A minibinder against an archaeal four helix bundle protein

A tryptophan stands out on one helix of the target, a four helix bundle protein from Candidatus Woesearchaeota archaeon. A phenylalanine, a leucine and a tyrosine follow it on successive turns, and a 68-residue minibinder lies along this hydrophobic ridge. All structures and binding effects described here are computed, not measured.

Target sequence: MAQNYKQLRIWKRSFELALKVYKITAKFPKSEKYNLTAQIRRAATSISTNIAEGASRHTARDFIRFLHQSYGSLKEAENLLLLSKELKYLLVKDFQPLQKEIDEIARMIYRFIERIKG

Starting binder: DDDDDDDDDDRRKRAKKFAKKFTKFFRKVAKNGGTFDVDDKDFQKIMAEMEEYFENAANYKFLKKRPA

Here is the predicted structure of the unmutated complex.
Amino acid sequence: MAQNYKQLRIWKRSFELALKVYKITAKFPKSEKYNLTAQIRRAATSISTNIAEGASRHTARDFIRFLHQSYGSLKEAENLLLLSKELKYLLVKDFQPLQKEIDEIARMIYRFIERIKG
Amino acid sequence: DDDDDDDDDDRRKRAKKFAKKFTKFFRKVAKNGGTFDVDDKDFQKIMAEMEEYFENAANYKFLKKRPA
């Protein structure tokens, strides 16, 4: 039975964000394959991985710790995507939807942390 | 404060399973020019498994849905 738990929704959107990142960074210069492209992809995949890791924990404190790590990875991905836009690897029209999705995920993570705290 | 020590083996097993599955799928996406088909069987399997995983995790006391 499919249910829309907050942690599932956050994870799903984060996982799909990483897929979007893989798509857009595939167009980056080949010279960046092991540099900027790899850094962005690592940060983006870490967002959903940390959420999944946190959900395996049976204490609120551990879960919150992993959610903070996920938030950090989310902001790292945003910063590197912004750099990619400034370097002209990424058009403004392609960057803005990613930034909007990142901002929405960040708010969802923040609210979820506050809910776990009580 | 000793929660890390008590949970390390179980955490590592769960983290390794998910990390391996996600890494394998993203590696496939990278080989496919950064794209994937939404009907991809590995993608659908990941979505189904994570839905079940988070459904089980939602039964934890501190994650139970509020009445209002």

At the start, binder F22, F25 and F26 in the first helix share the ridge of target W11, F15, L19 and Y22. The second helix brings M50 and F54 against target W11, and the third sets F62 and L63 against target F63 and I116. Each trial alters the working design, meaning the best so far.

Trial 1 is D3->N/F18->Y/F62->Y. Binder D3 and F18 have no lasting contact with the target, while F62 rests against target H58, T59, A60, F63 and I116. The predicted verdict on this variant is inconsequential, and the working design stands. Y62 keeps only target A60 and I116, and binder L63 leaves I116, suggesting that this patch tolerates looser packing.

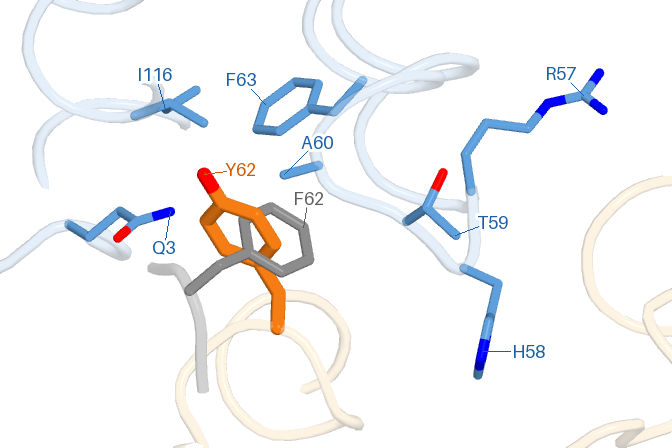
Binder F62->Y, with the old side chain in gray, the new one in orange, and target residues including H58, A60, F63 and I116 in blue. Dashes in these pictures mark polar contacts in a single prediction; a bond that most other predictions lack is treated as absent in the text.

Trial 2, A15->M, lengthens a first-helix residue that touches target E53. On a quick reading of the prediction, it seems to hurt binding, and it is dropped. M15 still meets E53, and binder E51 gains a salt bridge to target K12, but hydrogen bonds from binder G34 to target K23 and binder Y53 to target S56 disappear. The longer side chain may shift the way the binder sits.

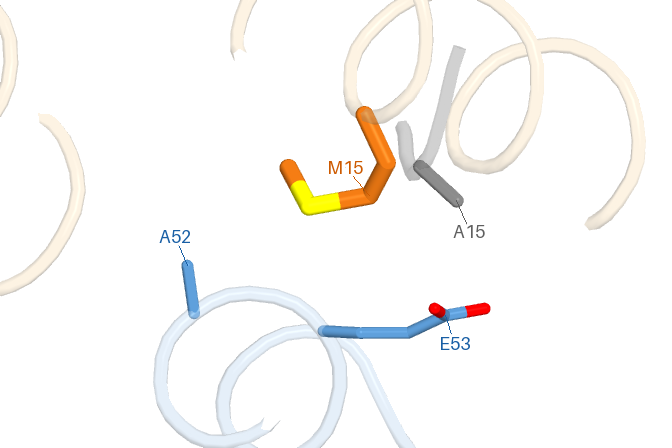
Binder A15->M beside target A52 and E53.

Trial 3 is D1->Q/D3->Y/T35->D. Neither aspartate engages the target, while binder T35, in the loop after the first helix, leans on target K23. With these replacements, the modelled binder may well bind less avidly, so none is kept. D35 forms a salt bridge with K23, but the neighbouring backbone hydrogen bond from binder G34 is lost. The charge pair may come at the expense of loop geometry, though its effect is not isolated.

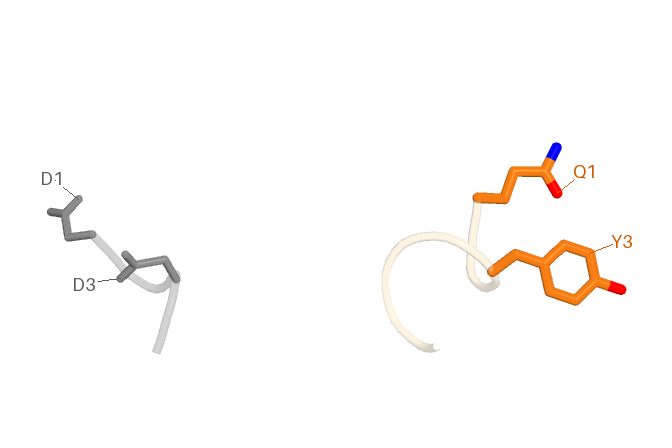
Binder D3->Y and D1->Q, with the old binder laid onto the new pose and no target residue near enough to draw.

Trial 4 is A30->L/F54->V/L63->F. Binder A30 touches target Y22, F54 nestles among target Q7, L8, W11, I51 and A55, and L63 meets target F63, F112 and I116. Incorporating the set is expected to reduce affinity sharply, and it is rejected. No reliable bound arrangement emerges, so new contacts cannot be read. Valine may underfill the space of the F54 ring, or leucine may crowd target Y22.

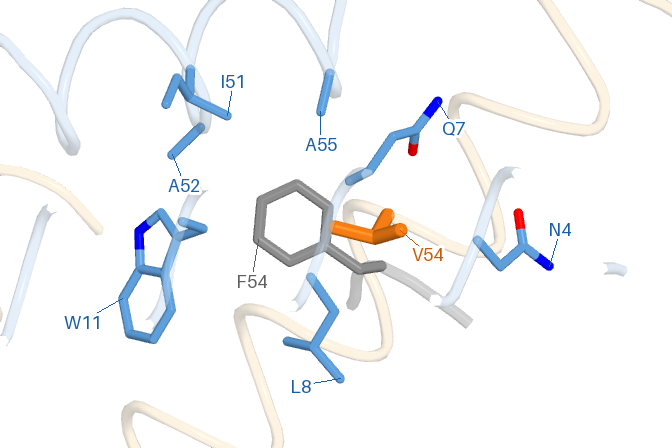
Binder F54->V among target Q7, L8, W11, I51 and A55.

Trial 5, A19->V, enlarges a first-helix residue with no settled partner on the target. As for this replacement, the binder ends up binding better in the prediction, and V19 enters the working design. The valine reaches target T49 and E53. Its branched side chain probably fills a gap that alanine leaves open, since even these polar residues offer methyl and methylene groups to pack against.

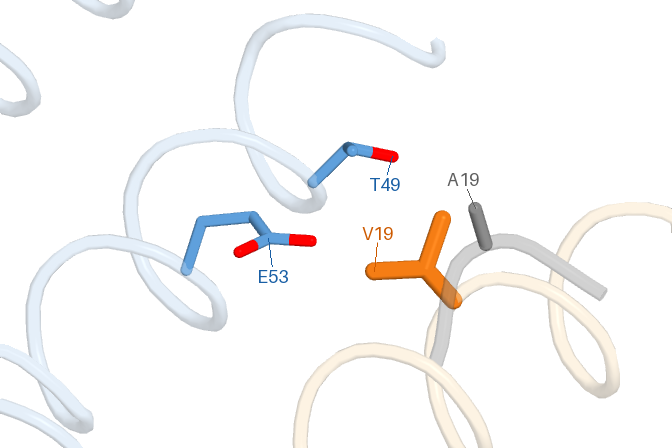
Binder A19->V beside target T49 and E53.

Trial 6 is F25->L/A58->H/P67->Q. Binder F25 covers target F15 and L19, while A58 in the third helix grazes target A55 and P67 in the tail grazes target R115. Bearing these replacements, the binder is predicted to bind far less strongly, and they are discarded. L25 retains the old partners, and the new histidine hydrogen-bonds to target H58, but binder V19, F22 and G34 lose their hold on target T49, A52 and K23, respectively. The first helix may be displaced, though no single replacement can be blamed.

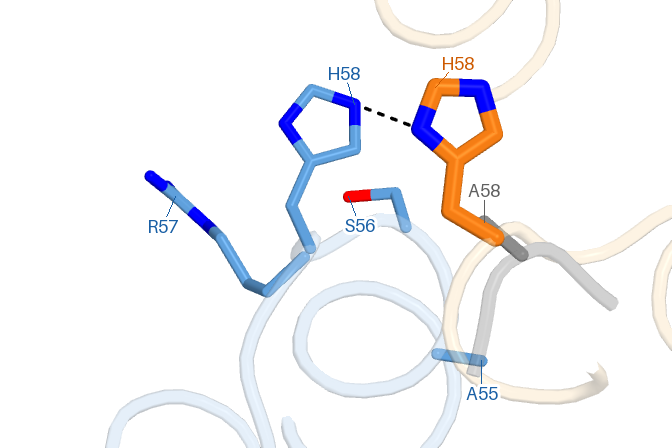
Binder A58->H near target A55, S56, R57 and H58.

Trial 7, F36->I, changes a loop residue lying against target L19. The computed verdict is inconsequential, so F36 stays. Isoleucine also reaches L19, and binder V29 joins it there. A hydrophobic side chain apparently serves here without being aromatic.

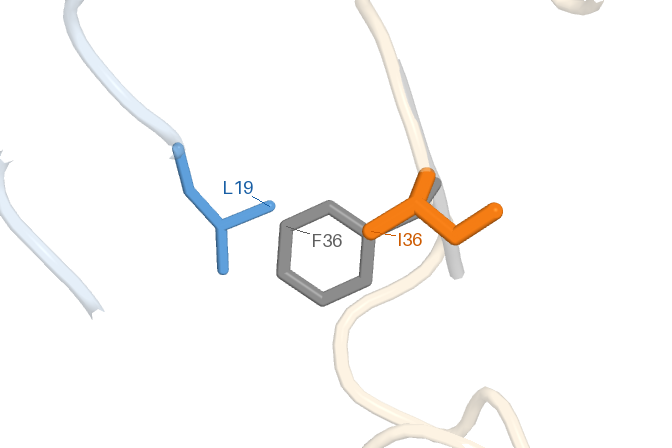
Binder F36->I beside target L19.

Trial 8 is F22->Y/F26->L/A58->L. Binder F22 contacts target W11, F15 and A52, F26 sits among target F15, A18, L19, Y22 and T45, and A58 brushes target A55. At a glance, the combination seems to hurt predicted binding badly, and it is set aside. The complex is too uncertain for contacts to be assigned. Burying a tyrosine hydroxyl at binder position 22 could be costly, but the replacements are not tested separately.

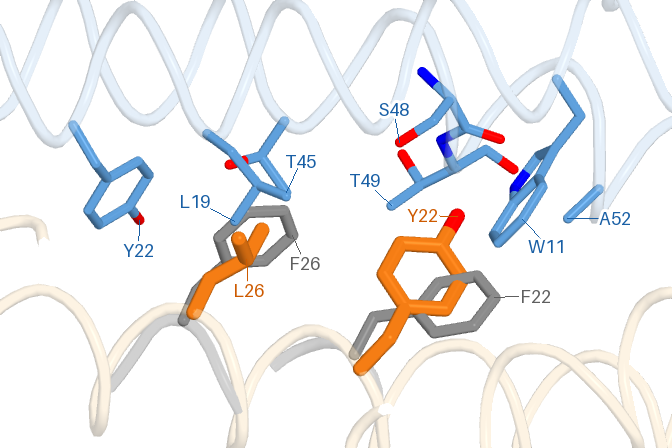
Binder F22->Y and F26->L with target W11, L19, Y22, T45, S48, T49 and A52.

Trial 9 makes L63->F alone, at a third-helix position that now touches target Q3 and I116. With this replacement, the modelled binder may well bind just as before, and leucine is retained. The ring keeps those partners and adds target F112, to no evident benefit. This tolerance points to the other replacements as the likelier trouble in trial 4.

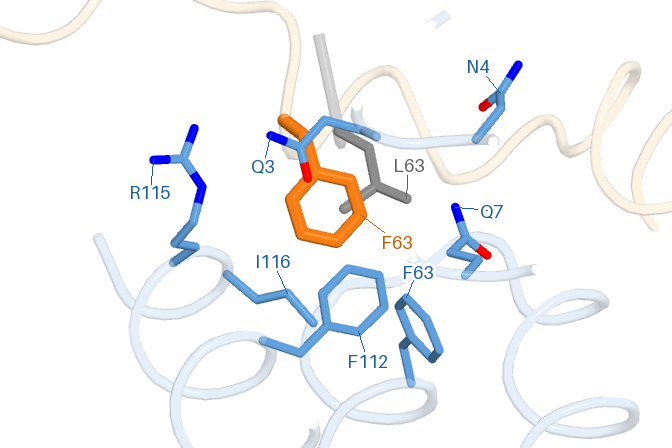
Binder L63->F near target Q3, F63, F112 and I116.

Trial 10 is D8->Q/F26->T/E55->N. Binder D8 hydrogen-bonds to target H58, F26 occupies the pocket of target F15, A18, L19, Y22 and T45, and the backbone of E55 bonds to target N4. Incorporating these replacements is predicted to reduce affinity greatly, and the working design is unchanged. Q8 lets go of H58, N55 only skims N4, and T26 touches Y22 alone. A small polar residue leaving a hydrophobic pocket mostly empty is a plausible cause, although the lost hydrogen bonds may contribute.

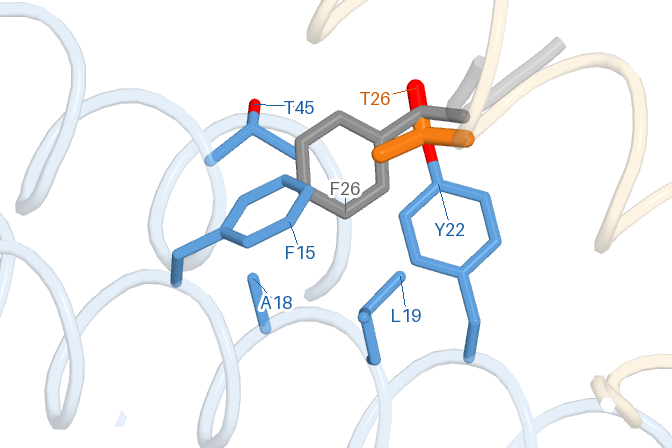
Binder F26->T among target F15, A18, L19, Y22 and T45.

Trial 11 is V19->E/A58->H/P67->Y. Binder V19 lies against target T49 and E53, while A58 and P67 lightly touch target A55 and R115. As for this set, the binder ends up with worse predicted binding, and nothing is carried forward. Yet E19 forms a salt bridge with target R42, the histidine hydrogen-bonds to target A55, S56 and H58, and Y67 engages target Q3 and R115. These gains do not explain the result. One possibility is that glutamate sits poorly near the like charge of target E53.

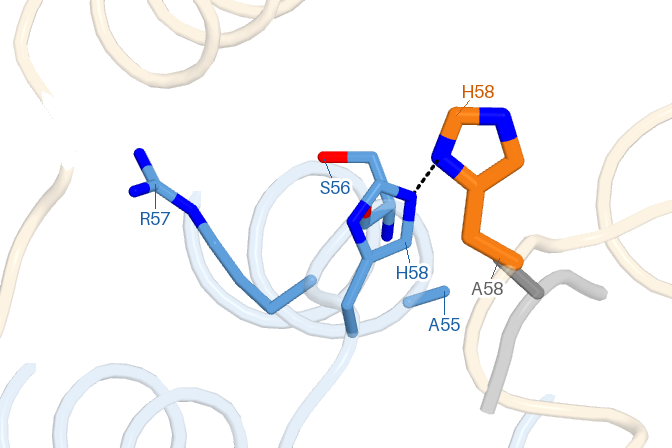
Binder A58->H alongside target A55, S56, R57 and H58.

Trial 12, F62->H, puts a more polar ring where phenylalanine meets target H58, T59, A60 and F63. The variant is judged inconsequential for computed binding, and F62 remains. H62 makes no persistent contact at all. Together with trial 1, this implies that the packing at this position contributes little, however extensive it looks.

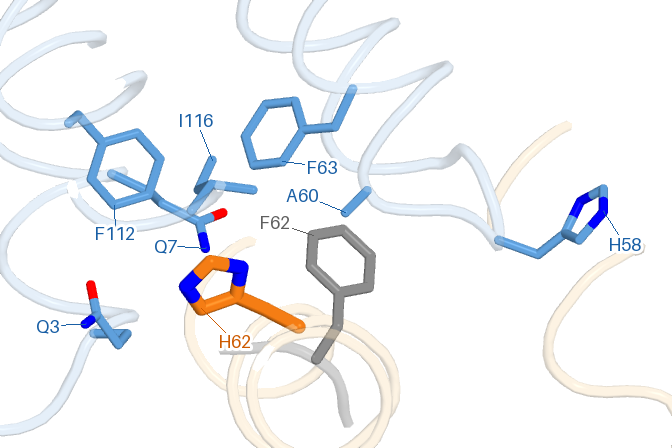
Binder F62->H near target H58, A60, F63, F112 and I116.

Trial 13, V19->T, exchanges a methyl for a hydroxyl on the residue touching target T49 and E53. On a quick look, it seems neutral for predicted binding, and valine stays. Threonine makes only glancing contact with the same residues. The compact branched shape it shares with valine may matter more than strict hydrophobicity or tight contact.

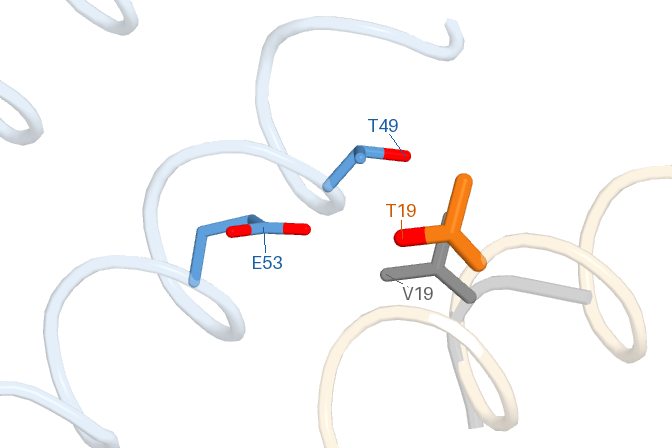
Binder V19->T beside target T49 and E53.

Trial 14 is Y53->F. This second-helix tyrosine hydrogen-bonds to the backbone of target A52 and S56 and rests on A52 and A55. With phenylalanine, the binder may well bind as before, according to the prediction, and Y53 is kept. F53 lies on target A55 and S56 without the hydrogen bonds. The hydroxyl seems dispensable, perhaps because its bonds only repay the cost of removing it from water.

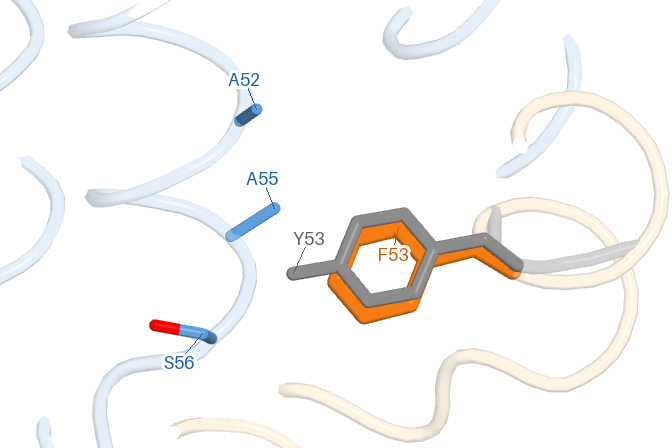
Binder Y53->F beside target A52, A55 and S56.

Trial 15, Y53->M, gives a flexible chain to the same position facing target A52, A55 and S56. Bearing methionine, the binder is expected to bind less strongly, and the replacement is dropped. M53 touches only A52, and along the same helix binder F43 leaves target L19 and binder M47 leaves target K12. Since phenylalanine is tolerated, the flat, rigid ring is probably what helps seat this helix.

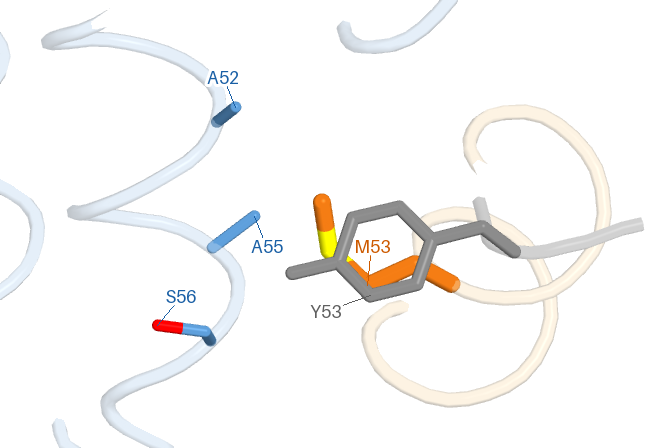
Binder Y53->M beside target A52, A55 and S56.

Trial 16, P67->D, places an acid in the tail, where proline just reaches target R115. Incorporating it is not predicted to alter affinity appreciably, so P67 stays. D67 finds no stable partner despite the nearby arginine. The tail may be too mobile and exposed to hold a charge pair.

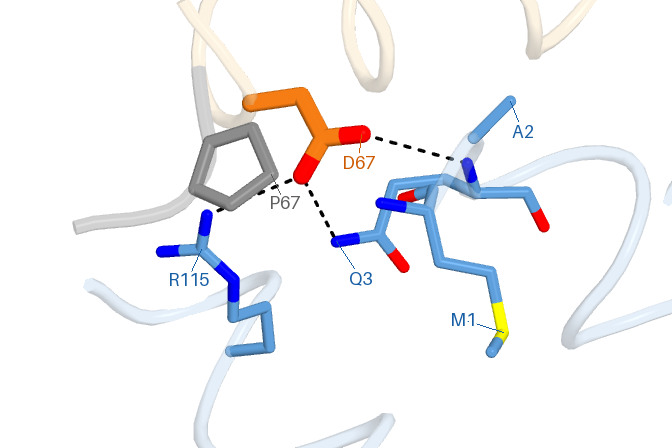
Binder P67->D with target M1, A2, Q3 and R115, the old binder laid onto the new pose.

Trial 17 is R11->M/F26->L/M50->I. Binder R11 grazes target S56, F26 fills the pocket between target F15, A18, L19, Y22 and T45, and M50 touches target W11. As for this combination, the binder ends up with better computed binding, and all three replacements join the working design. M11 lies against target S56 and H58, L26 keeps every pocket partner, and I50 spans target L8 and W11. Binder D7, F18 and F22 pick up target H58, W11 and S48, respectively, while some packing around target F15 and L19 is lost. A closer fit near W11 and H58 may explain the gain, but the credit belongs to the set.

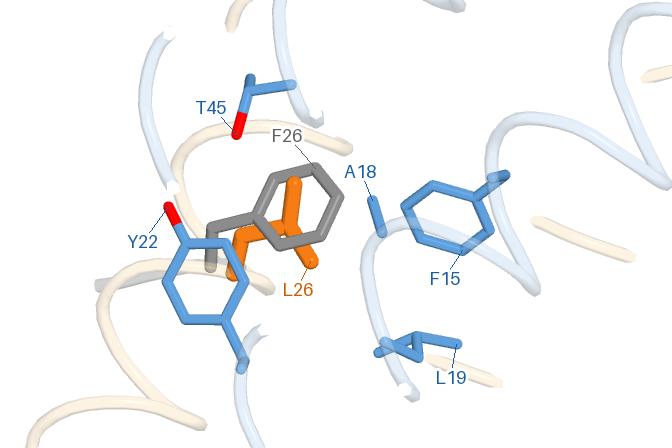
Binder F26->L among target F15, A18, L19, Y22 and T45.

Trial 18, F25->A, shortens a first-helix residue that now contacts target L19. Bearing alanine, the binder is predicted to bind far less strongly, and F25 is retained. The variant has no dependable placement on the target. Because the replacement comes alone, the loss traces to this position. The ring may both cover L19 and brace the binder's own fold, a role its modest target contact would not reveal.

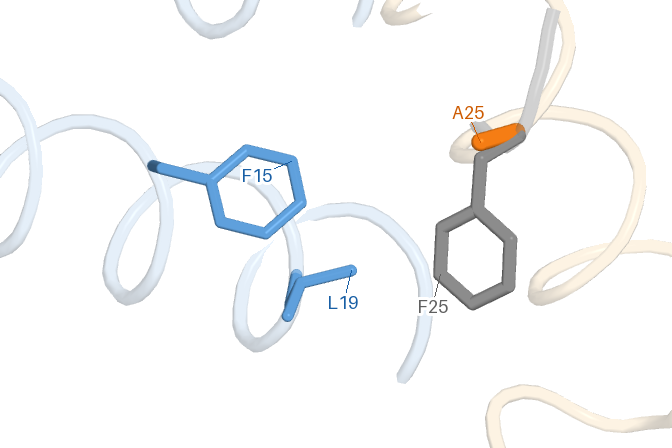
Binder F25->A beside target F15 and L19.

Trial 19 is D8->I/A15->G/E55->F. Binder D8 touches and hydrogen-bonds to target H58, A15 skims target A52, E53 and S56, and E55 brushes target N4. The predicted verdict is strongly detrimental, and the set is rejected. No trustworthy complex is obtained. Glycine may weaken the first helix, or the new hydrophobic side chains may suit their polar surroundings poorly. Loss of the D8 hydrogen bond alone is an unlikely cause, since it also vanishes in trials 7, 12 and 14.

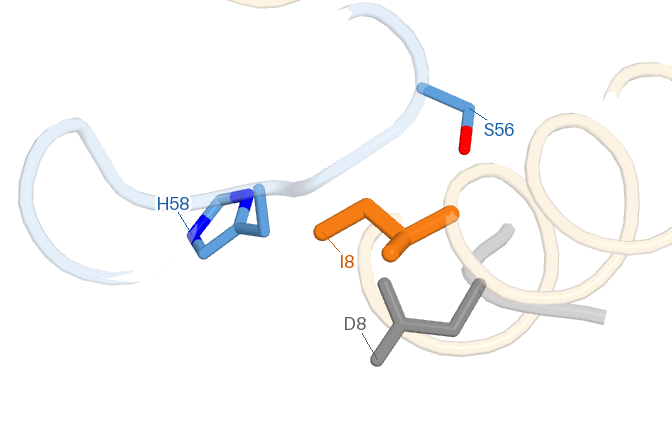
Binder D8->I beside target S56 and H58.

The best design overall comes from trial 17 and carries R11->M/A19->V/F26->L/M50->I. It is predicted to bind better than the starting binder, and its interface is modelled with confidence.

Final binder: DDDDDDDDDDMRKRAKKFVKKFTKFLRKVAKNGGTFDVDDKDFQKIMAEIEEYFENAANYKFLKKRPA

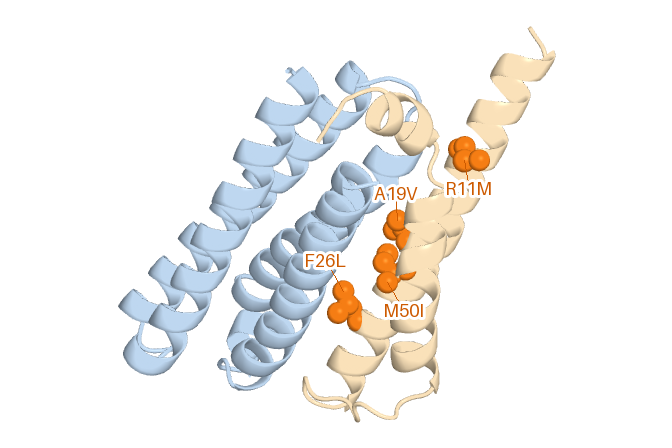
The whole final complex, with the target in pale blue, the binder in pale orange and side chains that differ from the start as orange spheres.

The predictions favor a binder that covers the target's ridge of W11, F15, L19 and Y22 with hydrophobic side chains from its first and second helices. Binder F22, F25, L26, I50 and F54 form this core, supported by F43 and M47. The evidence for bulk is most direct at position 25. Position 26 accommodates phenylalanine or leucine, while the case for phenylalanine at 22 and 54 rests on contacts and combined replacements.

Against the target's stretch from T49 to H58, the predictions favor a small branched residue at binder position 19, an aromatic ring at 53 and alanine at 15. Methionine at 11 is favored in company with L26 and I50. Binder positions 36, 62, 63 and 67 each tolerate the single replacement tried there.

The replacements to avoid are alanine at binder position 25 and methionine at 15 or 53. Less certainly, because they come in groups, the same holds for small residues at 26 or 54, tyrosine at 22, glycine at 15 and glutamate at 19. Added salt bridges and hydrogen bonds at the rim do not reliably improve predicted binding, which appears to depend more on well-fitted hydrophobic packing.